The target is a MoaD/ThiS family protein from an unclassified Okeania.

Target sequence: MAIKVNYFAQIKQVVGGIDSETIQLETPCSVKQLVNKLVENHGDSLQNLLLDSSGNLRSTILLVIGDAQIPWNSPVEIKEGDEISLLSPLAGG

Starting antibody Fv, numbered sequentially along each chain: VH: EVQLVESGGGLVQPGGSLRLSCAASGFTLNNTFMNWVRQAPGKGLEWVGFILILSKSETTEYSTSVKGRFTISRDNSKNTLYLQMNSLRAEDTAVYYCARDDLELYEAFWGQGTLVTVSS VL: DIQMTQSPSSLSASVGDRVTITCRASSSVDNVHWYQQKPGKAPKLLIYDTSNLYSGVPSRFSGSGSGTDYTLTISSLQPEDFATYYCQQFDGTSYTFGQGTKLEIK

In silico complex, binder last:
């Protein structure tokens, strides 16, 4: 299964400055499996930015799949051709 | 240079409606994270809501104090963000700020605010 | 919903003093941001993600904390630092500000 992941702001910086990449994942794929794959591919810098000490997505990280923001614990399955965006908003303005 | 200019504030009666504008210049509203924040006179800051604009999506969230009454929208042709406020109450009296989190430049910007007064 | 409680609500201090403002979350949060606001002006971001200085902010400002307890420190107070300070958190859907701490000249 191929999906596109878009990177913004400080997340883009830690993945080497790329705007996006195509990720190969097994079907079905959960949000947690996706995030863990990205961390595996990009190493500790991405892990420290995305995950807390318990291995959960930091609440300040927004994960958008298609047209909807998706919570970390969502049962949503990622599908072929989905476009995912990861954002770390600087602040509320 | 980036600028945000709020307008549309004024005096309105309880139960009334008002639309605020936030005119953006120096950037376009694509791939942006925009917030409305308000401050009642002599009081602290209160988050109102956000809009996240990505190439394929628009996501909004609202504080519980305004959900169901306020709606954030945009007009790309005018590069302008709106806050539609319905069923206004006295406790909605505040200076309303729009604020931008630039998803590409990692910068935060605030407008100077527009005053809304809800009074009979 | 997470509540943010600042302490103290106000304080008076002299130029050169070390000032500490605390912010307590009602449940554990990942990070806290700090803002400065002067009368009649929009807030300015000082500290993001608990301890990072925003661009252009003097090094006398610092932030620390984890879990539910966070602090903003001004190591040597300057005349331009008299303002109201707010902490803020984001939980993925909602932002919450503390009630503010007014710092006045003694």
């Amino acid at each position: 299964m191929a999906i596109k992941v878009n990177y913004f702001a400080q997340i883009k910086q830690v993945v080497g400055g790329i705007d996006s990449e195509t990720i190969q994942l097994e079907t079905p794929c959960s949000v947690k499996q996706l995030v863990n794959k990205l961390v595996e591919n990009h190493g500790d810098s991405l892990q420290n930015l995305l995950l807390d000490s318990s291995g959960n997505l930091r609440s300040t990280i927004l994960l958008v799949i298609g047209d909807a923001q998706i919570p970390w614990n969502s049962p949503v399955e990622i599908k072929e051709g989905d476009e995912i965006s990861l954002l770390s908003p600087l602040a509320g303005g | 240079e980036v600028q945000l200019v709020e307008s549309g504030g004024g005096l309105v009666q309880p139960g009334g409606s008002l639309r605020l504008s936030c005119a953006a210049s120096g950037f376009t509203l694509n791939n942006t994270f925009m917030n409305w924040v308000r401050q009642a006179p002599g009081k602290g800051l209160e988050w109102v809501g956000f809009i996240l604009i990505l190439s394929k999506s628009e996501t909004t969230e609202y504080s519980t104090s305004v959900k169901g009454r306020f709606t954030i929208s945009r007009d790309n042709s005018k590069n302008t963000l709106y806050l539609q406020m319905n069923s206004l109450r006295a406790e909605d009296t505040a200076v309303y700020y729009c604020a931008r989190d630039d998803l590409e430049l990692y910068e935060a910007f605030w407008g100077q605010g527009t005053l809304v007064t809800v009074s009979s | 919903d997470i509540q943010m409680t600042q302490s103290p609500s106000s304080l008076s201090a002299s130029v050169g003093d070390r000032v500490t403002i605390t912010c307590r979350a009602s449940s554990s949060v990942d990070n806290v941001h700090w803002y400065q606001q002067k009368p009649g002006k929009a807030p300015k971001l000082l500290i993001y993600d608990t301890s990072n200085l925003y661009s252009g902010v003097p090094s006398r400002f610092s932030g620390s904390g984890s879990g539910t307890d966070y602090t903003l420190t001004i190591s040597s107070l300057q005349p331009e630092d008299f303002a109201t300070y707010y902490c803020q958190q984001f939980d993925g859907t909602s932002y919450t500000f503390g009630q503010g701490t007014k710092l006045e000249i003694k």

All structures and effects on binding described here are computed, not measured.

Predicted affinity following heavy Asn35Ser, Ser55Asp and Glu58His with light Asp30Glu turns out higher, and this design becomes the parent. Light Glu30 gives up hydrogen bonds to target Ser59 for a salt bridge with target Arg58 and packing on Thr60, plausibly through its longer reach. Heavy Ser35 shifts contact from target Gly92 to Gly93, while the other mutated residues hardly engage the target. Heavy Lys56 loses its salt bridge to target Glu83. No single mutation can be credited.

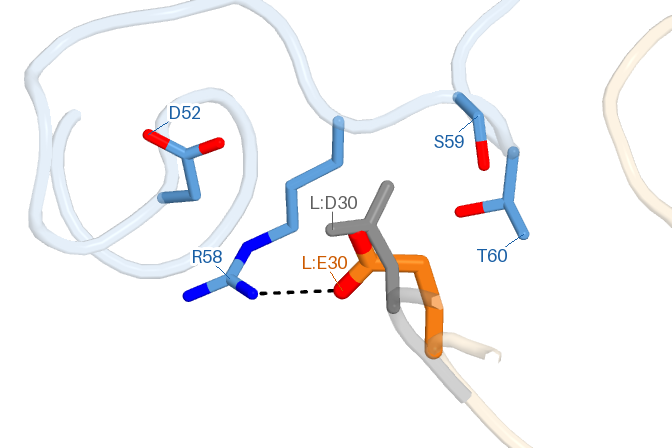
Light Asp30Glu is shown with the old side chain in gray, the new in orange, and target Asp52, Arg58, Ser59 and Thr60 in blue. Each close-up shows one of several predicted models, with close polar atoms joined by dashes; a bond that most other predictions lack is treated as absent in the text.

The computed outcome of heavy Phe33Ser and Leu52Met is a large loss of binding, with no reliable placement on the target. In the parent, heavy Phe33 rests on target Pro89 and heavy Leu52 on target Leu87. Small, polar serine and flexible methionine may cover this nonpolar surface poorly.

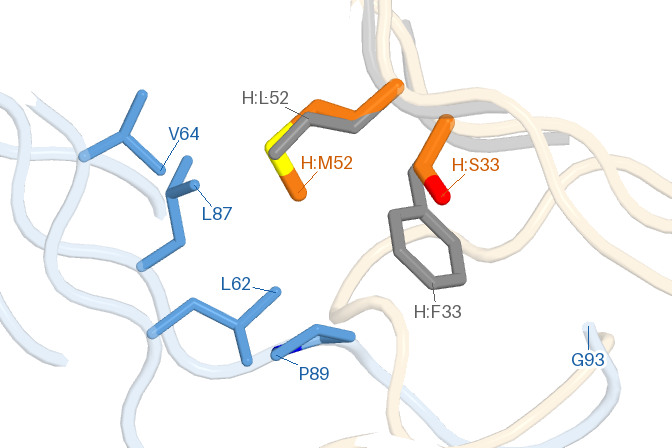
Heavy Leu52Met and Phe33Ser are laid onto the parent's pose near target Leu62, Val64, Leu87 and Pro89.

The binder bearing heavy Glu107Trp with light Gln88Ala and Gly92Leu is predicted to underperform the parent by far, and its pose is uncertain. Alanine cannot supply the side-chain hydrogen bond from light Gln88 to the target Gly92 backbone. Leucine might also disturb the backbone bonds from light Gly92 to target Ser59 and Gln69.

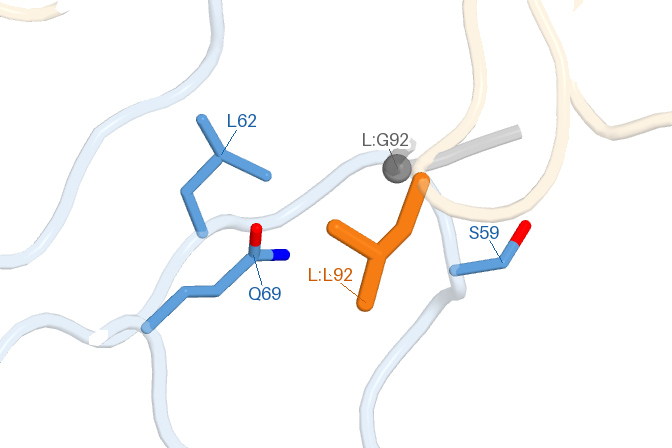
Light Gly92Leu is superimposed on the parent's pose beside target Ser59, Leu62 and Gln69.

The modelled interface after heavy Asn31Arg and Leu54Lys with light Glu30Arg and Tyr54Phe is plausibly far less stable. No dependable complex emerges, but the parent suggests two causes. Lysine brings charge to where heavy Leu54 meets hydrophobic target Phe8, Val64 and Leu87, and light Arg30 would face a like charge in target Arg58.

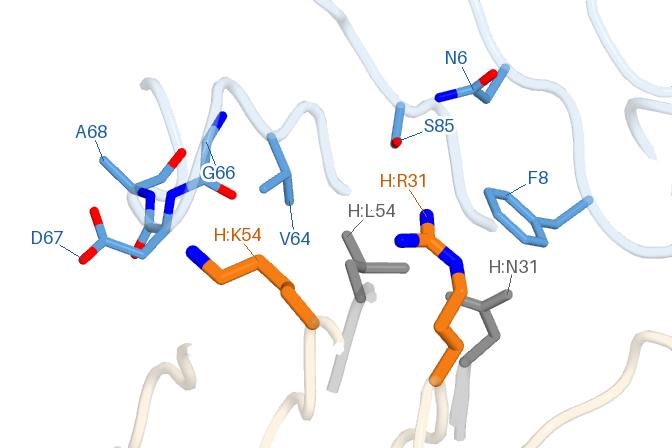
Heavy Leu54Lys and Asn31Arg are placed on the parent's pose near target Phe8, Val64 and Asp67.

In the heavy Tyr106Phe and Glu107Leu variant, predicted binding is much weaker than in the parent, with no settled pose. Heavy Tyr106 hydrogen-bonds to the backbone of target Ala9 and Gln10 in the parent, whereas heavy Glu107 only grazes target Leu90. The missing hydroxyl is a plausible cause, though it is not tested alone.

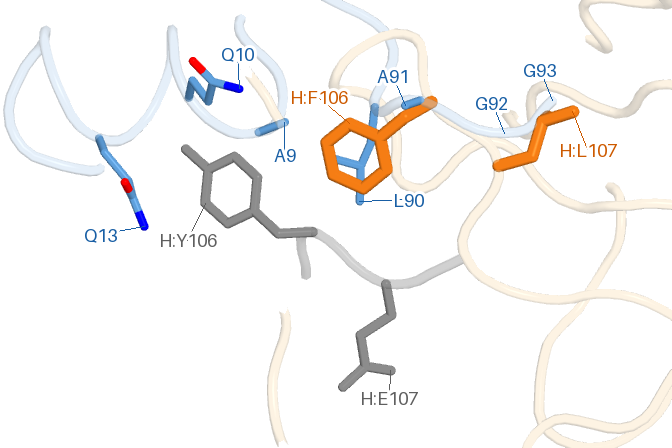
Heavy Tyr106Phe and Glu107Leu are overlaid on the parent's pose with target Ala9, Gln10, Gln13 and Leu90.

Heavy Leu52Val with light Glu30Val and Gly92Ala leaves the predicted hold on the target far looser and the binding geometry unresolved. Light Val30 cannot form the salt bridge to target Arg58, which may compound any effect of shortening the heavy side chain over target Leu87.

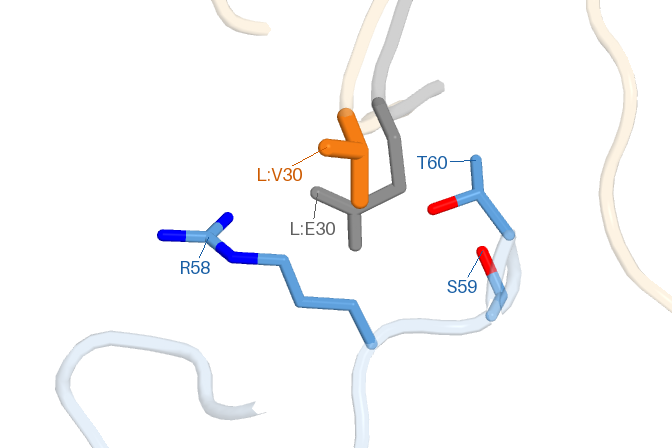
Light Glu30Val is shown beside target Arg58, Ser59 and Thr60.

Computed affinity following heavy Asn31Thr and Ser57Thr with light Asn31Thr turns out higher, and all three are carried forward. Heavy Thr57 keeps the contact with target Asp67 and adds packing and a hydrogen bond to the target Gly66 backbone, which may anchor that loop. Heavy Thr31 still lies on target Phe8, and light Thr31 now brushes target Thr60. Their separate contributions are unknown.

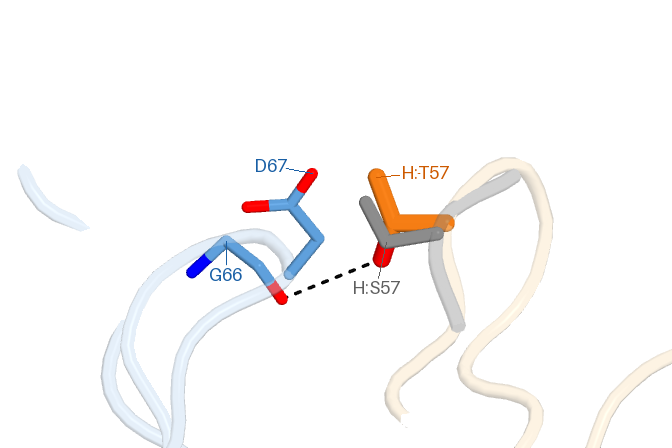
Heavy Ser57Thr is shown with target Gly66 and Asp67.

The expected outcome of the reversions heavy Thr31Asn, heavy Ser35Asn and light Thr31Asn is a loss of binding. Heavy Asn35 touches target Gly92 but lacks serine's hydrogen bond to the target Gly93 backbone, and light Asn31 no longer reaches target Thr60. Heavy Thr57 remains, so at least one reverted position appears to matter.

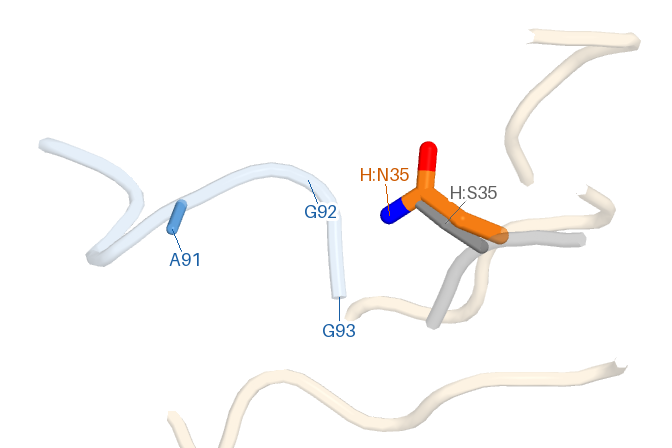
Heavy Ser35Asn is shown against target Ala91, Gly92 and Gly93.

The design bearing heavy His58Tyr, Asp101Ala and Glu104Gln with light Tyr95Leu falls far below the parent in predicted binding and cannot be placed reliably. In the parent, heavy Asp101 hydrogen-bonds to the backbone of target Leu90 and Ala91, and heavy Glu104 pairs with target Lys12. Removing both carboxylates probably costs important polar anchors.

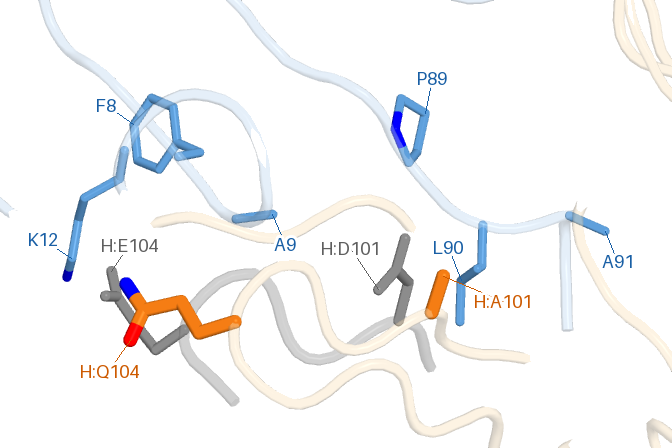
Heavy Asp101Ala and Glu104Gln are shown near target Lys12, Pro89, Leu90 and Ala91.

After heavy Thr31Ile and Glu107Asp with light Tyr48Arg and Asp49Glu, the modelled interface is plausibly less stable. Heavy Ile31 still meets target Phe8 and light Arg48 still meets target Leu90, which heavy Asp107 no longer reaches. Arginine may suit that leucine less than an aromatic ring does, but the contacts give no clear explanation.

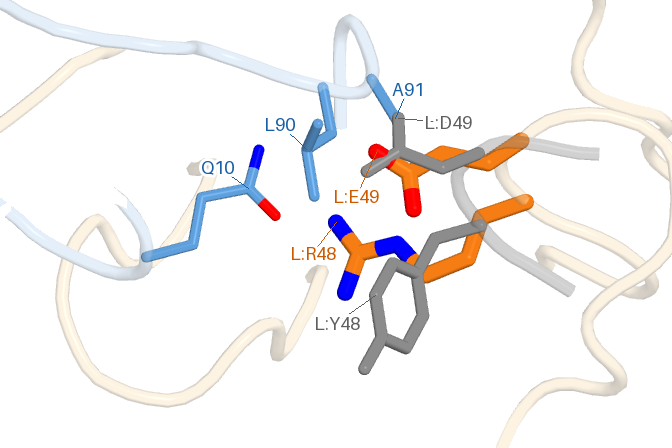
Light Tyr48Arg and Asp49Glu are shown with target Gln10, Leu90 and Ala91.

In the heavy Leu52Val and light Tyr48Trp variant, binding is predicted to be weaker than in the parent. Valine keeps contact with target Leu87, and tryptophan covers target Gln10 as well as Leu90. The cost may be indirect: heavy Leu103 loses its packing on target Phe8 and its backbone bond with target Ala9, and light Glu30 leaves target Thr60.

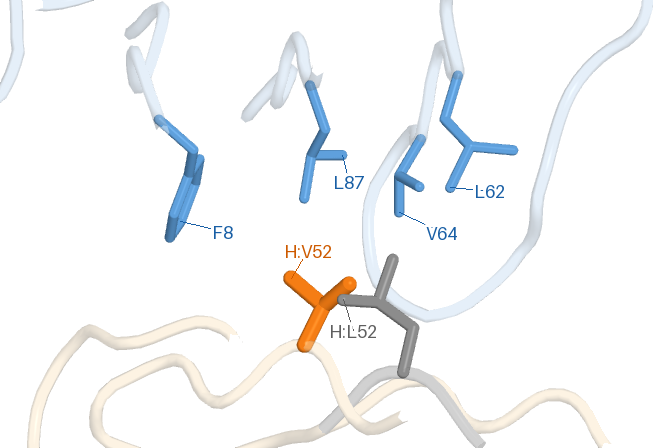
Heavy Leu52Val is shown among target Phe8, Leu62, Val64 and Leu87.

Heavy His58Asp with light Glu30Asp leaves the computed hold on the target looser. Light Asp30 retains the salt bridge to target Arg58 but loses packing on target Thr60, suggesting that length matters alongside charge. Heavy Asp58 also sets an acid at the edge of target Asp67, which may be unfavorable.

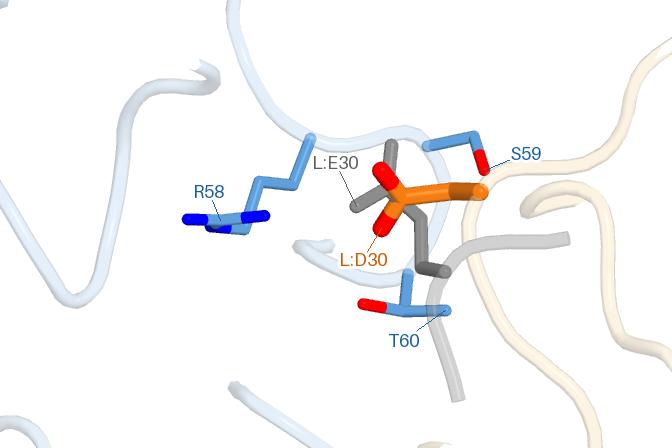
Light Glu30Asp is shown next to target Arg58, Ser59 and Thr60.

Predicted affinity following light Asp49Ser and Thr93Ala turns out lower. The smaller side chains give up glancing contacts with target Gln10 and Gln69, respectively. These polar rim residues may help, but such faint contacts do not readily explain the loss.

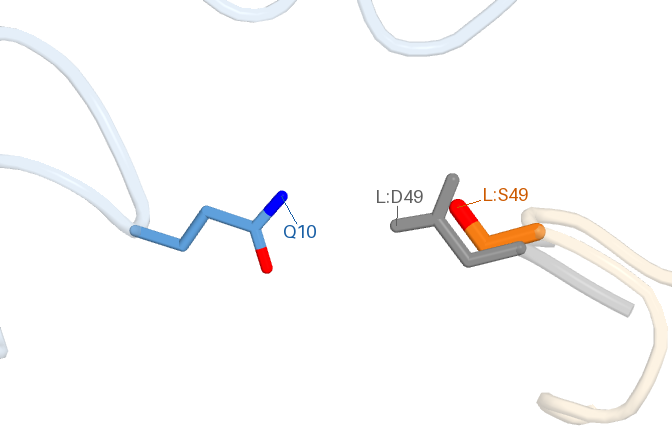
Light Asp49Ser is shown with target Gln10.

The modelled outcome of heavy Thr59Ala and light Gly92Trp is a loss of binding. Light Trp92 preserves the backbone bonds to target Ser59 and Gln69 and adds packing on target Pro71 and Trp72, so a large residue can fit here. However, heavy positions 59 and 57 lose their hydrogen bonds to the backbone of target Asp67 and Gly66, which may outweigh the added packing.

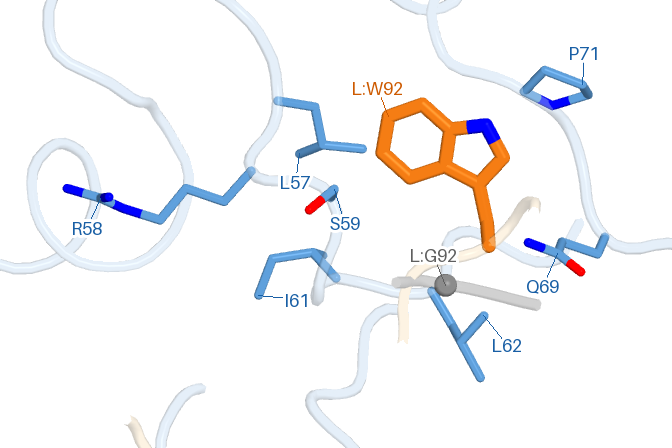
Light Gly92Trp is shown near target Ser59, Gln69 and Pro71.

The binder bearing heavy Ala108Lys and light Tyr95Ala is predicted to outperform the parent by a wide margin, and replaces it. Both positions only skim the target's C-terminal tail, before and after. Elsewhere, heavy Phe33 gains packing on target Gly92 and heavy Leu54 regains target Leu87, while heavy Thr59 trades its hydrogen bond to target Asp67 for packing. Removing the tyrosine ring may let the tail settle, but the direct contacts do not explain so large a gain.

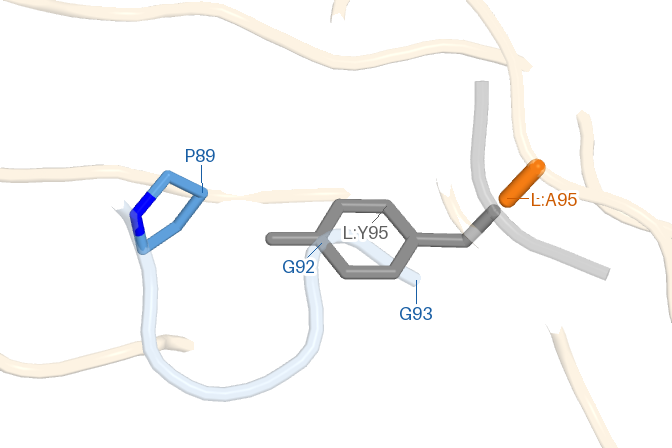
Light Tyr95Ala is shown beside target Pro89, Gly92 and Gly93.

After heavy Thr59Ile and Leu103His with light Phe90Tyr and Asp91Tyr, the computed interface is plausibly far less stable, with no trustworthy pose. In the parent, light Phe90 lies against target Leu62, Pro89 and Gly92, and heavy Leu103 borders target Phe8 and Leu87. Polar groups may be poorly tolerated in these nonpolar surroundings.

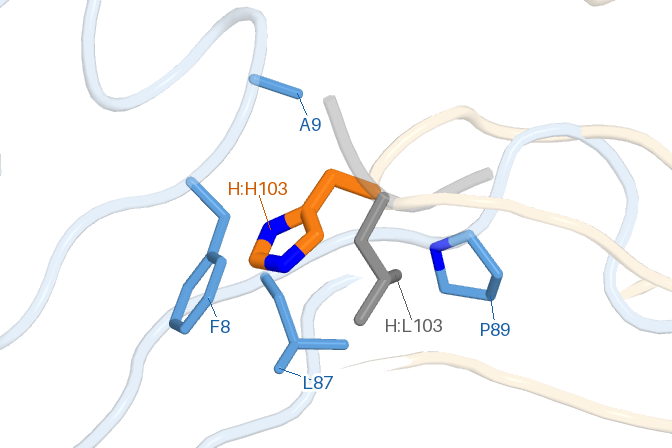
Heavy Leu103His is mapped onto the parent's pose near target Phe8, Ala9, Leu87 and Pro89.

The best design carries heavy Asn31Thr, Asn35Ser, Ser55Asp, Ser57Thr, Glu58His and Ala108Lys with light Asp30Glu, Asn31Thr and Tyr95Ala. Its interface is confidently modelled, and it is predicted to bind far better than the starting Fv.

Final sequence: VH: EVQLVESGGGLVQPGGSLRLSCAASGFTLNTTFMSWVRQAPGKGLEWVGFILILDKTHTTEYSTSVKGRFTISRDNSKNTLYLQMNSLRAEDTAVYYCARDDLELYEKFWGQGTLVTVSS VL: DIQMTQSPSSLSASVGDRVTITCRASSSVETVHWYQQKPGKAPKLLIYDTSNLYSGVPSRFSGSGSGTDYTLTISSLQPEDFATYYCQQFDGTSATFGQGTKLEIK

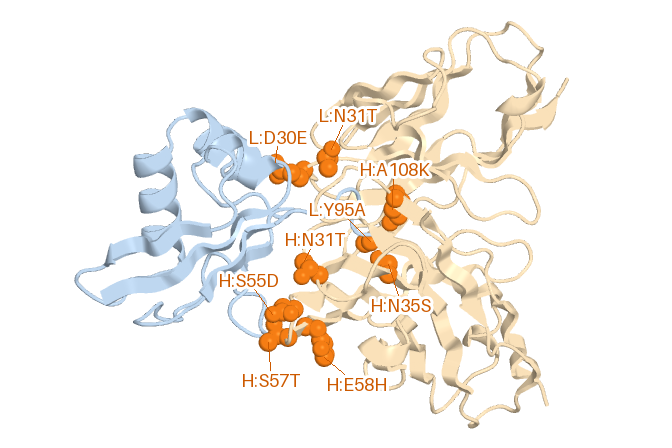
The final complex is shown with the target in pale blue, the binder in pale orange and the mutated side chains as orange spheres.

The predictions favor a binder that encloses the target's tail, Pro89 to Gly93. Heavy Asp101, light His33 and light Gln88 hydrogen-bond to its backbone, while heavy Phe33 and Tyr106 and light Leu45, Tyr48, Tyr54 and Phe90 pack around it. Beside the tail, leucines at heavy 52 and 54 suit the hydrophobic patch of target Phe8, Val64 and Leu87.

At the rim, the models favor glutamates at light 30 and heavy 104, opposite target Arg58 and Lys12, and threonines at heavy 57 and 59 along the target's Gly66 to Ala68 loop. They also favor serine at heavy 35, glycine at light 92, and light Ala95 paired with heavy Lys108. Because mutations were made in groups, these preferences are inferences. The predictions argue against removing the acidic anchors, placing charged or polar groups on the hydrophobic surfaces, and assuming that a bulkier side chain with more contacts makes a better design.